# Side-chain replacements in a minibinder against a Prevotella nucleotidyltransferase domain

The starting design was a 75-residue minibinder that laid its first and third helices against a nucleotidyltransferase domain-containing protein from Prevotella. All structures and binding outcomes described here were predicted by computation, not measured.

Target sequence: MEARLYGSEARGDARPDSDIDLLILVDQPTVTGKDEDAIFAPLYQLELQSGVIINPLIIPKSQWGANVSPFYINVENEGVVL

Starting design: MRRRVENMARFVKFLLRMLKEKGVDPEELEFFREEFRALRRAFAAIPDDDDEGLEIIREEFKELKRELRDLLRAQ

Backbone model:
């Protein structure tokens, strides 16, 4: 499993109250609700502790880059691998 | 765009479950569940090619998420 920042935090132009946009690439070819809950739970705890908003986008790694879209290009160019 | 909205909506649903587990007033929980259902109905009505509409509904789900997070932090 791999995580990357994108959006304003990745560009370095985030305001102090900006959301954290997080791309999560999972190894399995499909994502179940149980898989999502396992990802959401630790993020929820971080939101409670820190007061920031975290916006996860969960995509199977095998699907990332299958379509070359403006969004894909932007994340590949500016995203920060964590 | 549609996947980003779907992921936001699923996180909101997750937070509603957390509120239930914390024993929030059932009337208050139902208020937020109704709001979530209304947003899902609005989302379902947005065509795939309406990028502005999808961004607006994503922001609305995000606002609901923020409200639920604030309530959870107050528990």
């Amino acid at each position: 499993m791999e995580a990357r920042l994108y959006g304003s935090e990745a560009r370095g132009d985030a305001r102090p109250d900006s959301d954290i946009d997080l791309l999560i690439l999972v190894d399995q070819p499909t994502v179940t609700g149980k898989d999502e809950d396992a990802i959401f739970a630790p993020l929820y705890q971080l939101e409670l502790q820190s007061g920031v908003i975290i916006n996860p986008l969960i995509i199977p790694k095998s699907q990332w880059g299958a379509n070359v879209s403006p969004f894909y290009i932007n994340v590949e160019n500016e995203g920060v691998v964590l | 765009m549609r996947r980003r909205v779907e992921n936001m909506a699923r996180f909101v649903k997750f937070l509603l479950r957390m509120l239930k587990e914390k024993g929030v007033d059932p009337e208050e929980l139902e208020f937020f569940r109704e709001e979530f259902r209304a947003l899902r109905r609005a989302f379902a009505a947005i065509p795939d090619d309406d990028d502005e509409g999808l961004e607006i509904i994503r922001e609305e789900f995000k606002e609901l998420k923020r409200e639920l997070r604030d309530l959870l932090r107050a528990q």

From helix 1, the binder's Phe11 and Phe14 covered a helical patch around target Phe40 and Tyr44, while its Arg10 and Arg17 paired with target Glu36 and Asp37. Helix 3 offered lysines and arginines to target Asp19 and Glu47 and to exposed backbone between Leu48 and Ile54. Each trial altered binder residues in the parent sequence, meaning the best design up to that point.

1. The first trial put phenylalanine in place of Asn7 and threonine in place of Arg73, which had hydrogen-bonded to the target backbone at Ile58 and Leu48, respectively. With both applied, predicted binding was about the same. Phe7 lay against target Glu36, Leu57 and Ile58, while Thr73 only grazed Leu48. New packing may have offset the lost hydrogen bonds, but neither replacement was kept.

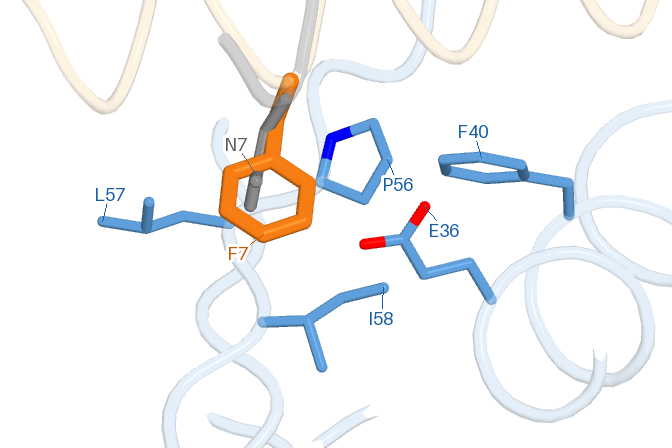
Phenylalanine (orange) in place of Asn7 (gray), with target residues including Glu36, Leu57 and Ile58 in blue. Only one of the repeated predictions is pictured each time, with dashes for its possible hydrogen bonds; the text follows the consensus of the predictions, so the two can differ.

2. Isoleucine went in place of Met8, which rested on target Asn55, and phenylalanine in place of Arg73, the partner of target Leu48. The computed result was weaker binding. Ile8 hardly reached Asn55, and Phe73 met Leu48 without a hydrogen bond, so either loss could have been responsible.

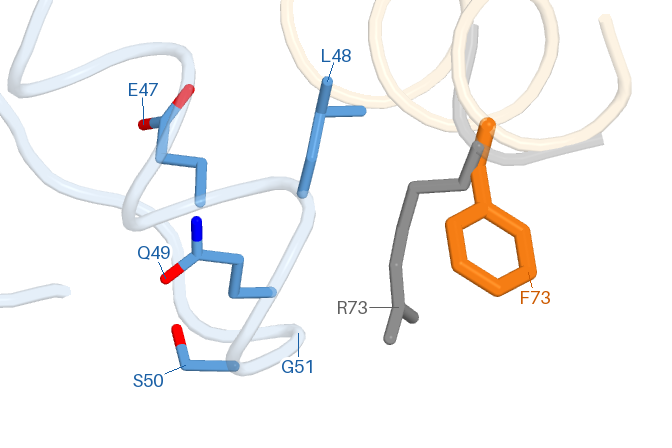
Phenylalanine in place of Arg73, beside target Glu47 through Gly51.

3. Lysine in place of Phe14 came with glutamine in place of Lys62. The ring had covered target Asp37, Phe40, Ala41 and Tyr44, and Lys62 had formed a salt bridge with target Asp19. The predicted effect was strongly unfavorable. No reliable binding arrangement emerged, although putting a charge on a largely nonpolar patch was a plausible cause.

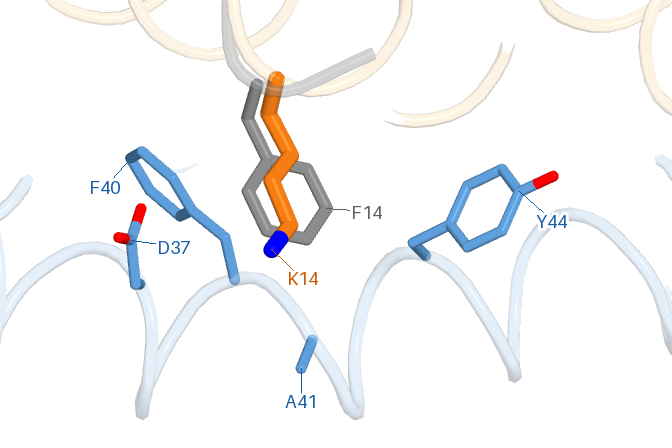
Lysine in place of Phe14, with target Asp37, Phe40, Ala41 and Tyr44.

4. Aspartate was tried in place of Phe11, which sat among target Phe40, Leu43, Tyr44, Glu47 and Pro56, along with histidine in place of Arg73, next to target Leu48. With these applied, expected binding was greatly reduced. The binder could not be placed with confidence. A short carboxylate would probably fill that hydrophobic site poorly and repel Glu47, though its effect was not isolated.

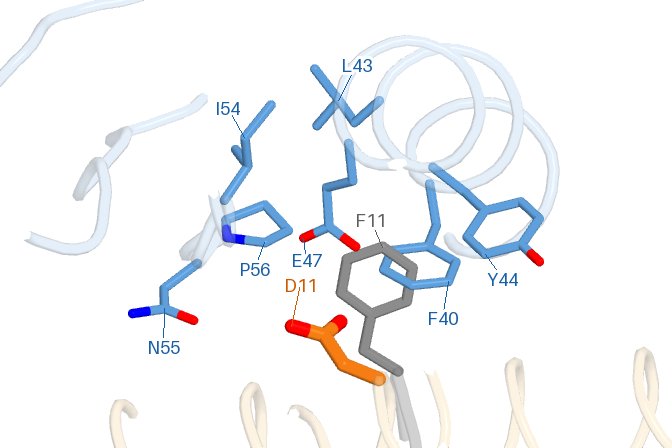
Aspartate in place of Phe11, with target Phe40, Leu43, Tyr44, Glu47 and Pro56.

5. Aspartates went in place of Arg66, which paired with target Asp19 and leaned on Ile53, and Arg69, which bonded to the target backbone at Gly51 and Val52. Computation gave far weaker binding. The docking was uncertain, but aspartate cannot donate those hydrogen bonds and would presumably be repelled by the target's nearby acids.

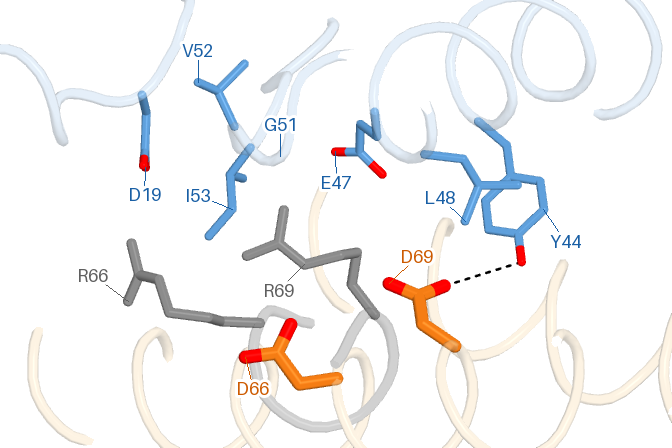
Aspartates in place of Arg66 and Arg69, with target Asp19, Gly51, Val52 and Ile53.

6. This trial put phenylalanine in place of Leu15, a helix 1 residue touching target Tyr44. The predicted effect was favorable, and the variant became the parent sequence. Phe15 kept Tyr44 and also reached target Glu47. The broader ring seemed to cover this surface better, even though binder Arg69 lost its hydrogen bond to target Val52.

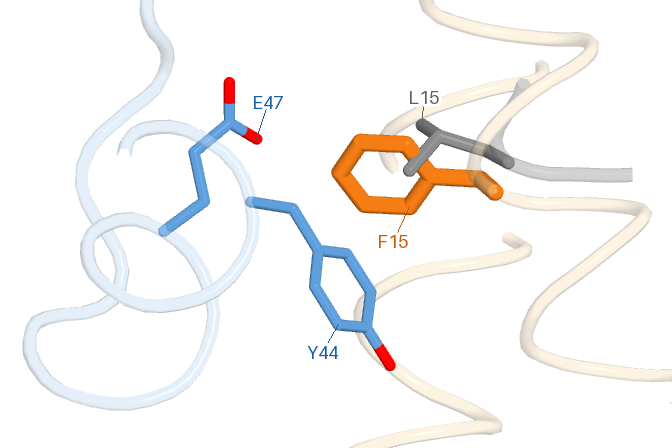
Phenylalanine in place of Leu15, beside target Tyr44 and Glu47.

7. Glutamate went in place of Lys65, which had bonded to target Glu47 and the Ile54 backbone, and tyrosine in place of Arg69, which had bonded to the target's Gly51 backbone. With both applied, modelled binding fell sharply. There was no trustworthy pose to inspect, but an acid facing Glu47 would likely turn attraction into repulsion.

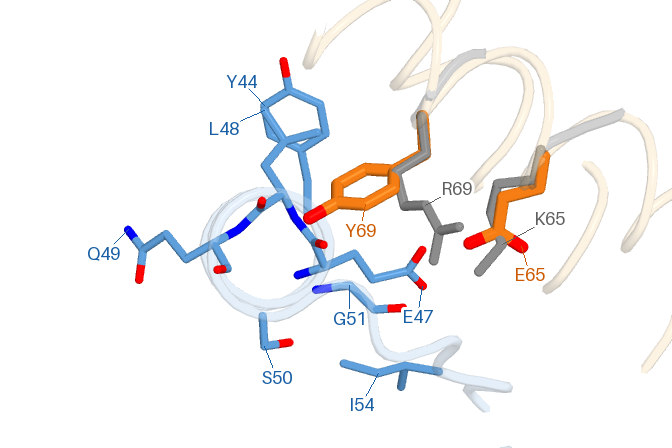
Glutamate in place of Lys65 and tyrosine in place of Arg69, overlaid on the earlier design's pose near target Glu47, Gly51 and Ile54.

8. Methionine in place of Phe14, on the patch around target Phe40, was combined with leucine in place of Arg17, the salt-bridge partner of target Asp37. Computed binding was much weaker. Met14 retained only target Tyr44, and Leu17 made no lasting contact. Thinner packing and the missing charge pair may both have contributed.

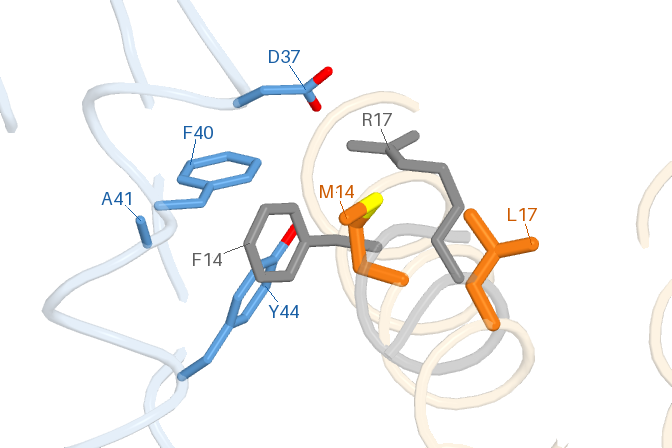
Methionine in place of Phe14 and leucine in place of Arg17, with target Asp37, Phe40, Ala41 and Tyr44.

9. Glycine went in place of Phe14, on that same patch, and glutamine in place of Arg69, which lay against target Glu47, Gly51 and Ile53. The effect on predicted binding was very unfavorable. Gly14 scarcely met target Tyr44, Gln69 bonded to the target's Val52 backbone, and binder Phe15 lost Glu47. Removing the ring probably left the patch uncovered, and glycine may also have loosened the helix.

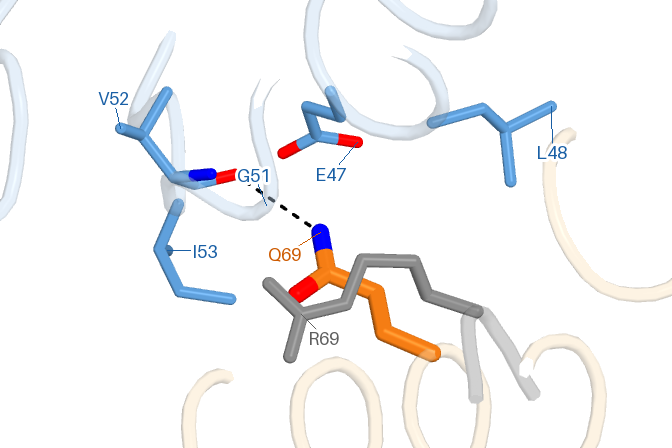
Glutamine in place of Arg69, near target Glu47, Gly51, Val52 and Ile53.

10. Helix 3 received valine in place of Ile57, which had no regular target contact, and phenylalanine in place of Arg58, which just brushed target Asn55. With these applied, predicted binding was enhanced, and both were carried forward. Phe58 settled against Asn55, while Val57 stayed off the interface. Binder Arg3 and Asn7 also gained contacts with target Ile58. The ring was the more obvious explanation, but valine could have acted through the binder's fold.

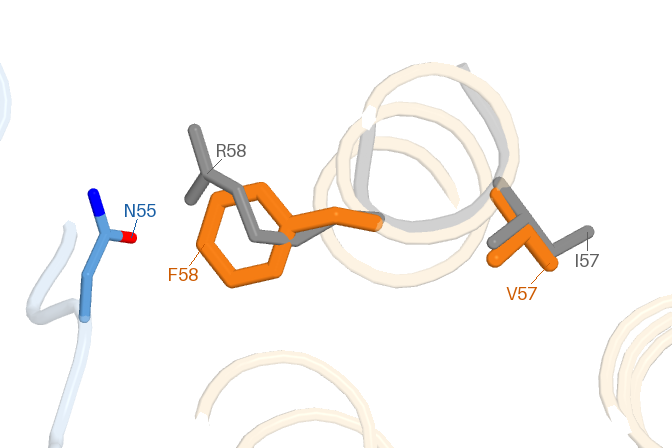
Valine in place of Ile57 and phenylalanine in place of Arg58, with target Asn55.

11. Glutamine went in place of Met8, still resting on target Asn55, and arginine in place of Glu67, which lacked a steady target partner. Computation gave tighter binding, and both joined the parent sequence. Gln8 hydrogen-bonded to Asn55, plausibly a better match for an amide than methionine had been. Arg67 made no stable contact, though its charge might have helped near an acidic target.

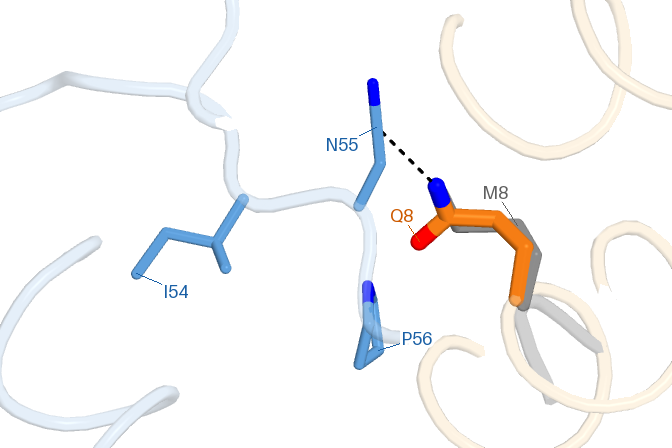
Glutamine in place of Met8, beside target Ile54, Asn55 and Pro56.

12. Glutamine was tried in place of Asn7, which touched target Ile58 and bonded to its backbone. The predicted effect was roughly neutral, so the parent sequence stood. Gln7 kept that bond, added one to target Glu36 and reached Phe40, Pro56 and Leu57, while binder Arg3 lost its bond to Ile58. The extra contacts brought no evident benefit.

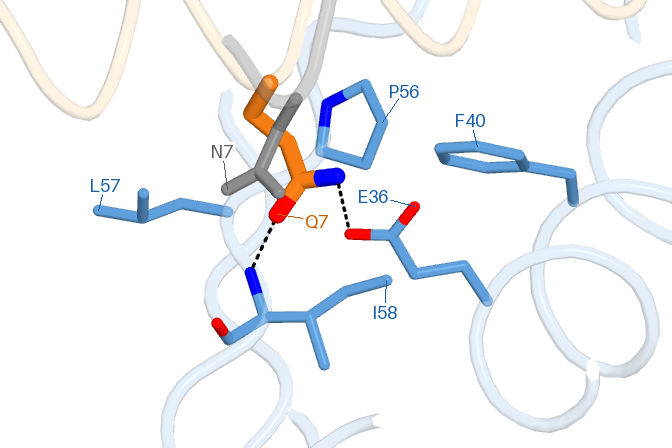
Glutamine in place of Asn7, with target Glu36, Phe40 and Pro56 through Ile58.

13. Glutamine in place of Asn7, at target Ile58, was now paired with lysine in place of Met18, which lay on target Tyr44. With both applied, expected binding was about maintained, and neither was adopted. Gln7 repeated its contacts and Lys18 still touched Tyr44, suggesting that lysine's aliphatic stem could stand in for methionine.

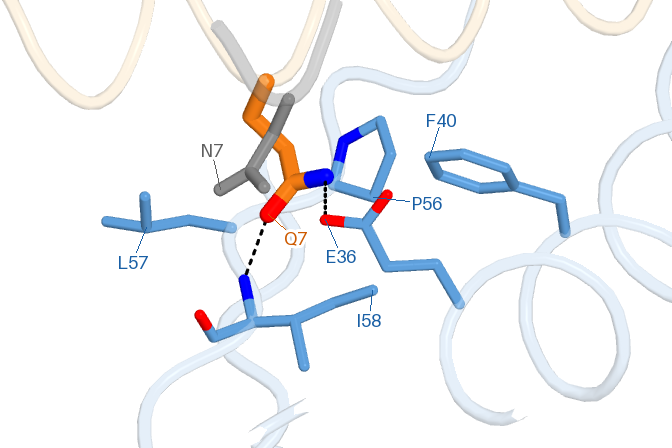
Glutamine in place of Asn7, near target Glu36, Phe40, Leu57 and Ile58.

14. Arginine went in place of Ala38, off the interface on helix 2, and valine in place of Lys62, which paired with target Asp19. Computed binding was essentially unaltered, and the parent sequence was retained. Arg38 found no steady partner, and Val62 only skimmed target Asp19, Ile53 and Asn55. The salt bridge appeared dispensable in this setting.

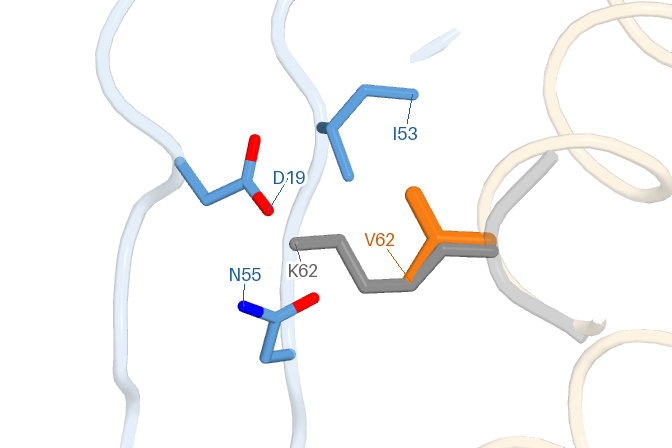
Valine in place of Lys62, with target Asp19, Ile53 and Asn55.

15. This trial put histidine in place of Phe36, a helix 2 residue with no consistent target contact. The modelled effect was about neutral, and the replacement was not kept. His36 also stayed clear of the target, which probably explained the indifference.

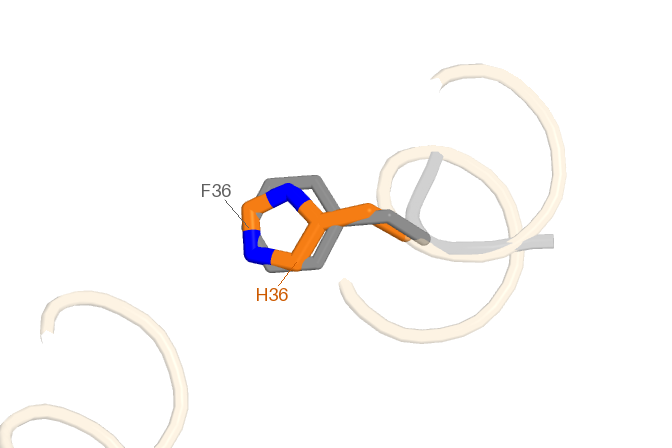
Histidine in place of Phe36, with no target residue near enough to draw.

16. Isoleucine in place of Leu16, which did not engage the target, accompanied valine in place of Lys62, the partner of target Asp19. With these applied, predicted binding held roughly level, and the parent sequence stayed. Ile16 remained off the interface and Val62 made only glancing contacts, again suggesting that this salt bridge could be spared.

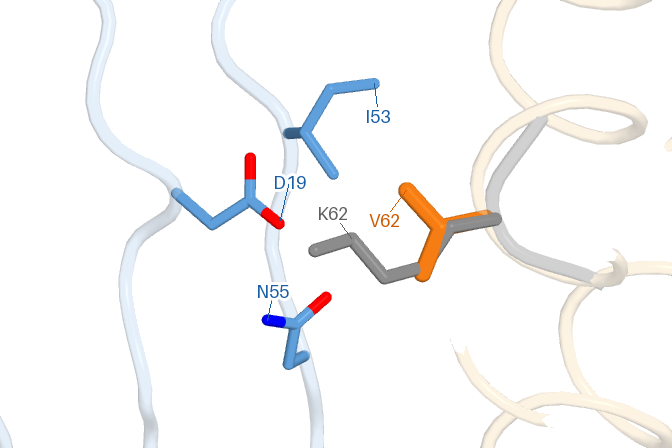
Valine in place of Lys62, near target Asp19, Ile53 and Asn55.

17. Glutamine in place of Asn7 was combined with valine in place of Lys62, changing the partners of target Ile58 and Asp19 together. Computed binding was weaker, although each replacement had been tolerated in other trials. The salt bridge was gone, and Gln7 bonded to target Glu36 and Ile58 without its earlier packing against Phe40 and Pro56. Two small costs may have added up.

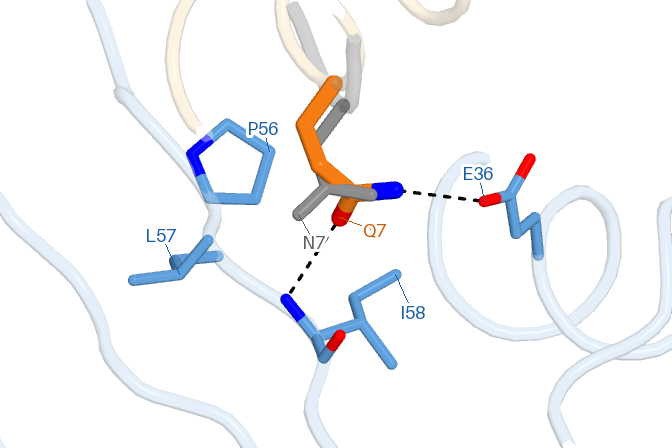
Glutamine in place of Asn7, with target Glu36, Pro56, Leu57 and Ile58.

18. Leucine went back in place of Phe15, which touched target Tyr44 and Glu47. The predicted effect was unfavorable. Leu15 held Tyr44 but lost Glu47, mirroring trial 6 and supporting the idea that the ring's extra reach mattered.

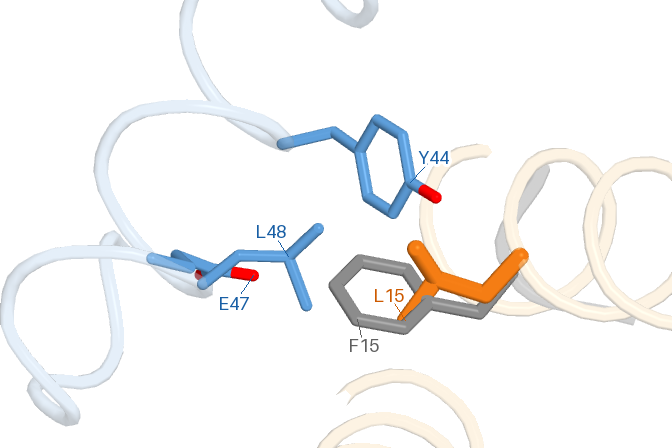
Leucine in place of Phe15, with target Tyr44, Glu47 and Leu48.

19. Tyrosine went in place of Lys62, which paired with target Asp19, and serine in place of Arg73, which bonded to the target's Leu48 backbone. With both applied, expected binding was reduced. Tyr62 lay against target Asp19 and Ile53 without a charge pair, Ser73 hardly reached Leu48, and binder Lys65 lost packing against target Glu47 and Ile53. The cost may have been spread along helix 3.

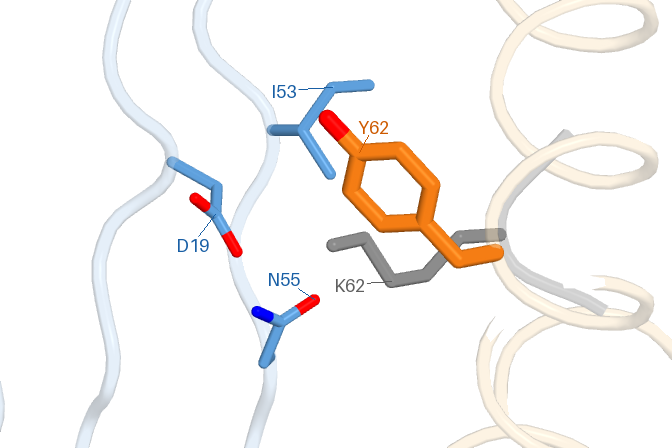
Tyrosine in place of Lys62, with target Asp19, Ile53 and Asn55.

The best design overall came from trial 11 and was predicted to bind far better than the start, with a confidently modelled interface. It carried glutamine in place of Met8, phenylalanine in place of Leu15, valine in place of Ile57, phenylalanine in place of Arg58 and arginine in place of Glu67.

Final design: MRRRVENQARFVKFFLRMLKEKGVDPEELEFFREEFRALRRAFAAIPDDDDEGLEIVFEEFKELKRRLRDLLRAQ

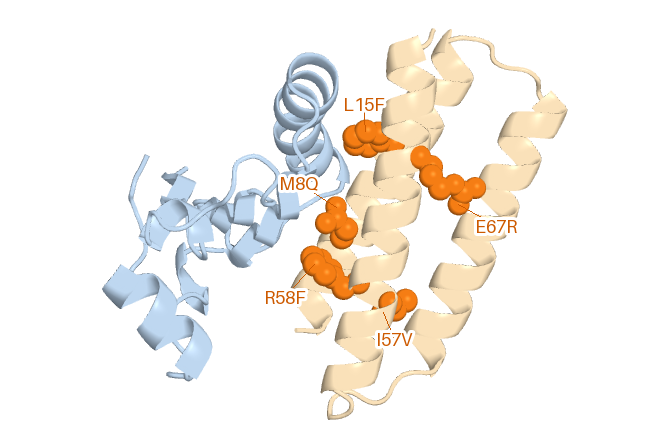
The final complex, with the target pale blue, the binder pale orange and the side chains that differ from the start as orange spheres.

The predictions favored an aromatic center on helix 1, with binder Phe11, Phe14 and Phe15 covering the surface around target Phe40, Tyr44 and Glu47. Of these, only Phe15 was tested alone. At target Asn55 they favored a hydrogen-bonding amide at binder position 8 and a ring at 58, though each arrived with a second replacement.

Around that center, the preferred design kept long, basic side chains: Arg10, Arg17 and Lys65 for target Glu36, Asp37 and Glu47, and Arg3, Arg69 and Arg73 for the target's exposed backbone. Binder positions 7 and 62 each tolerated some change, but not glutamine and valine together. Judging from paired replacements, the predictions argued against removing the rings at 11 or 14, and against putting acids at 65, 66 or 69 opposite this already acidic surface.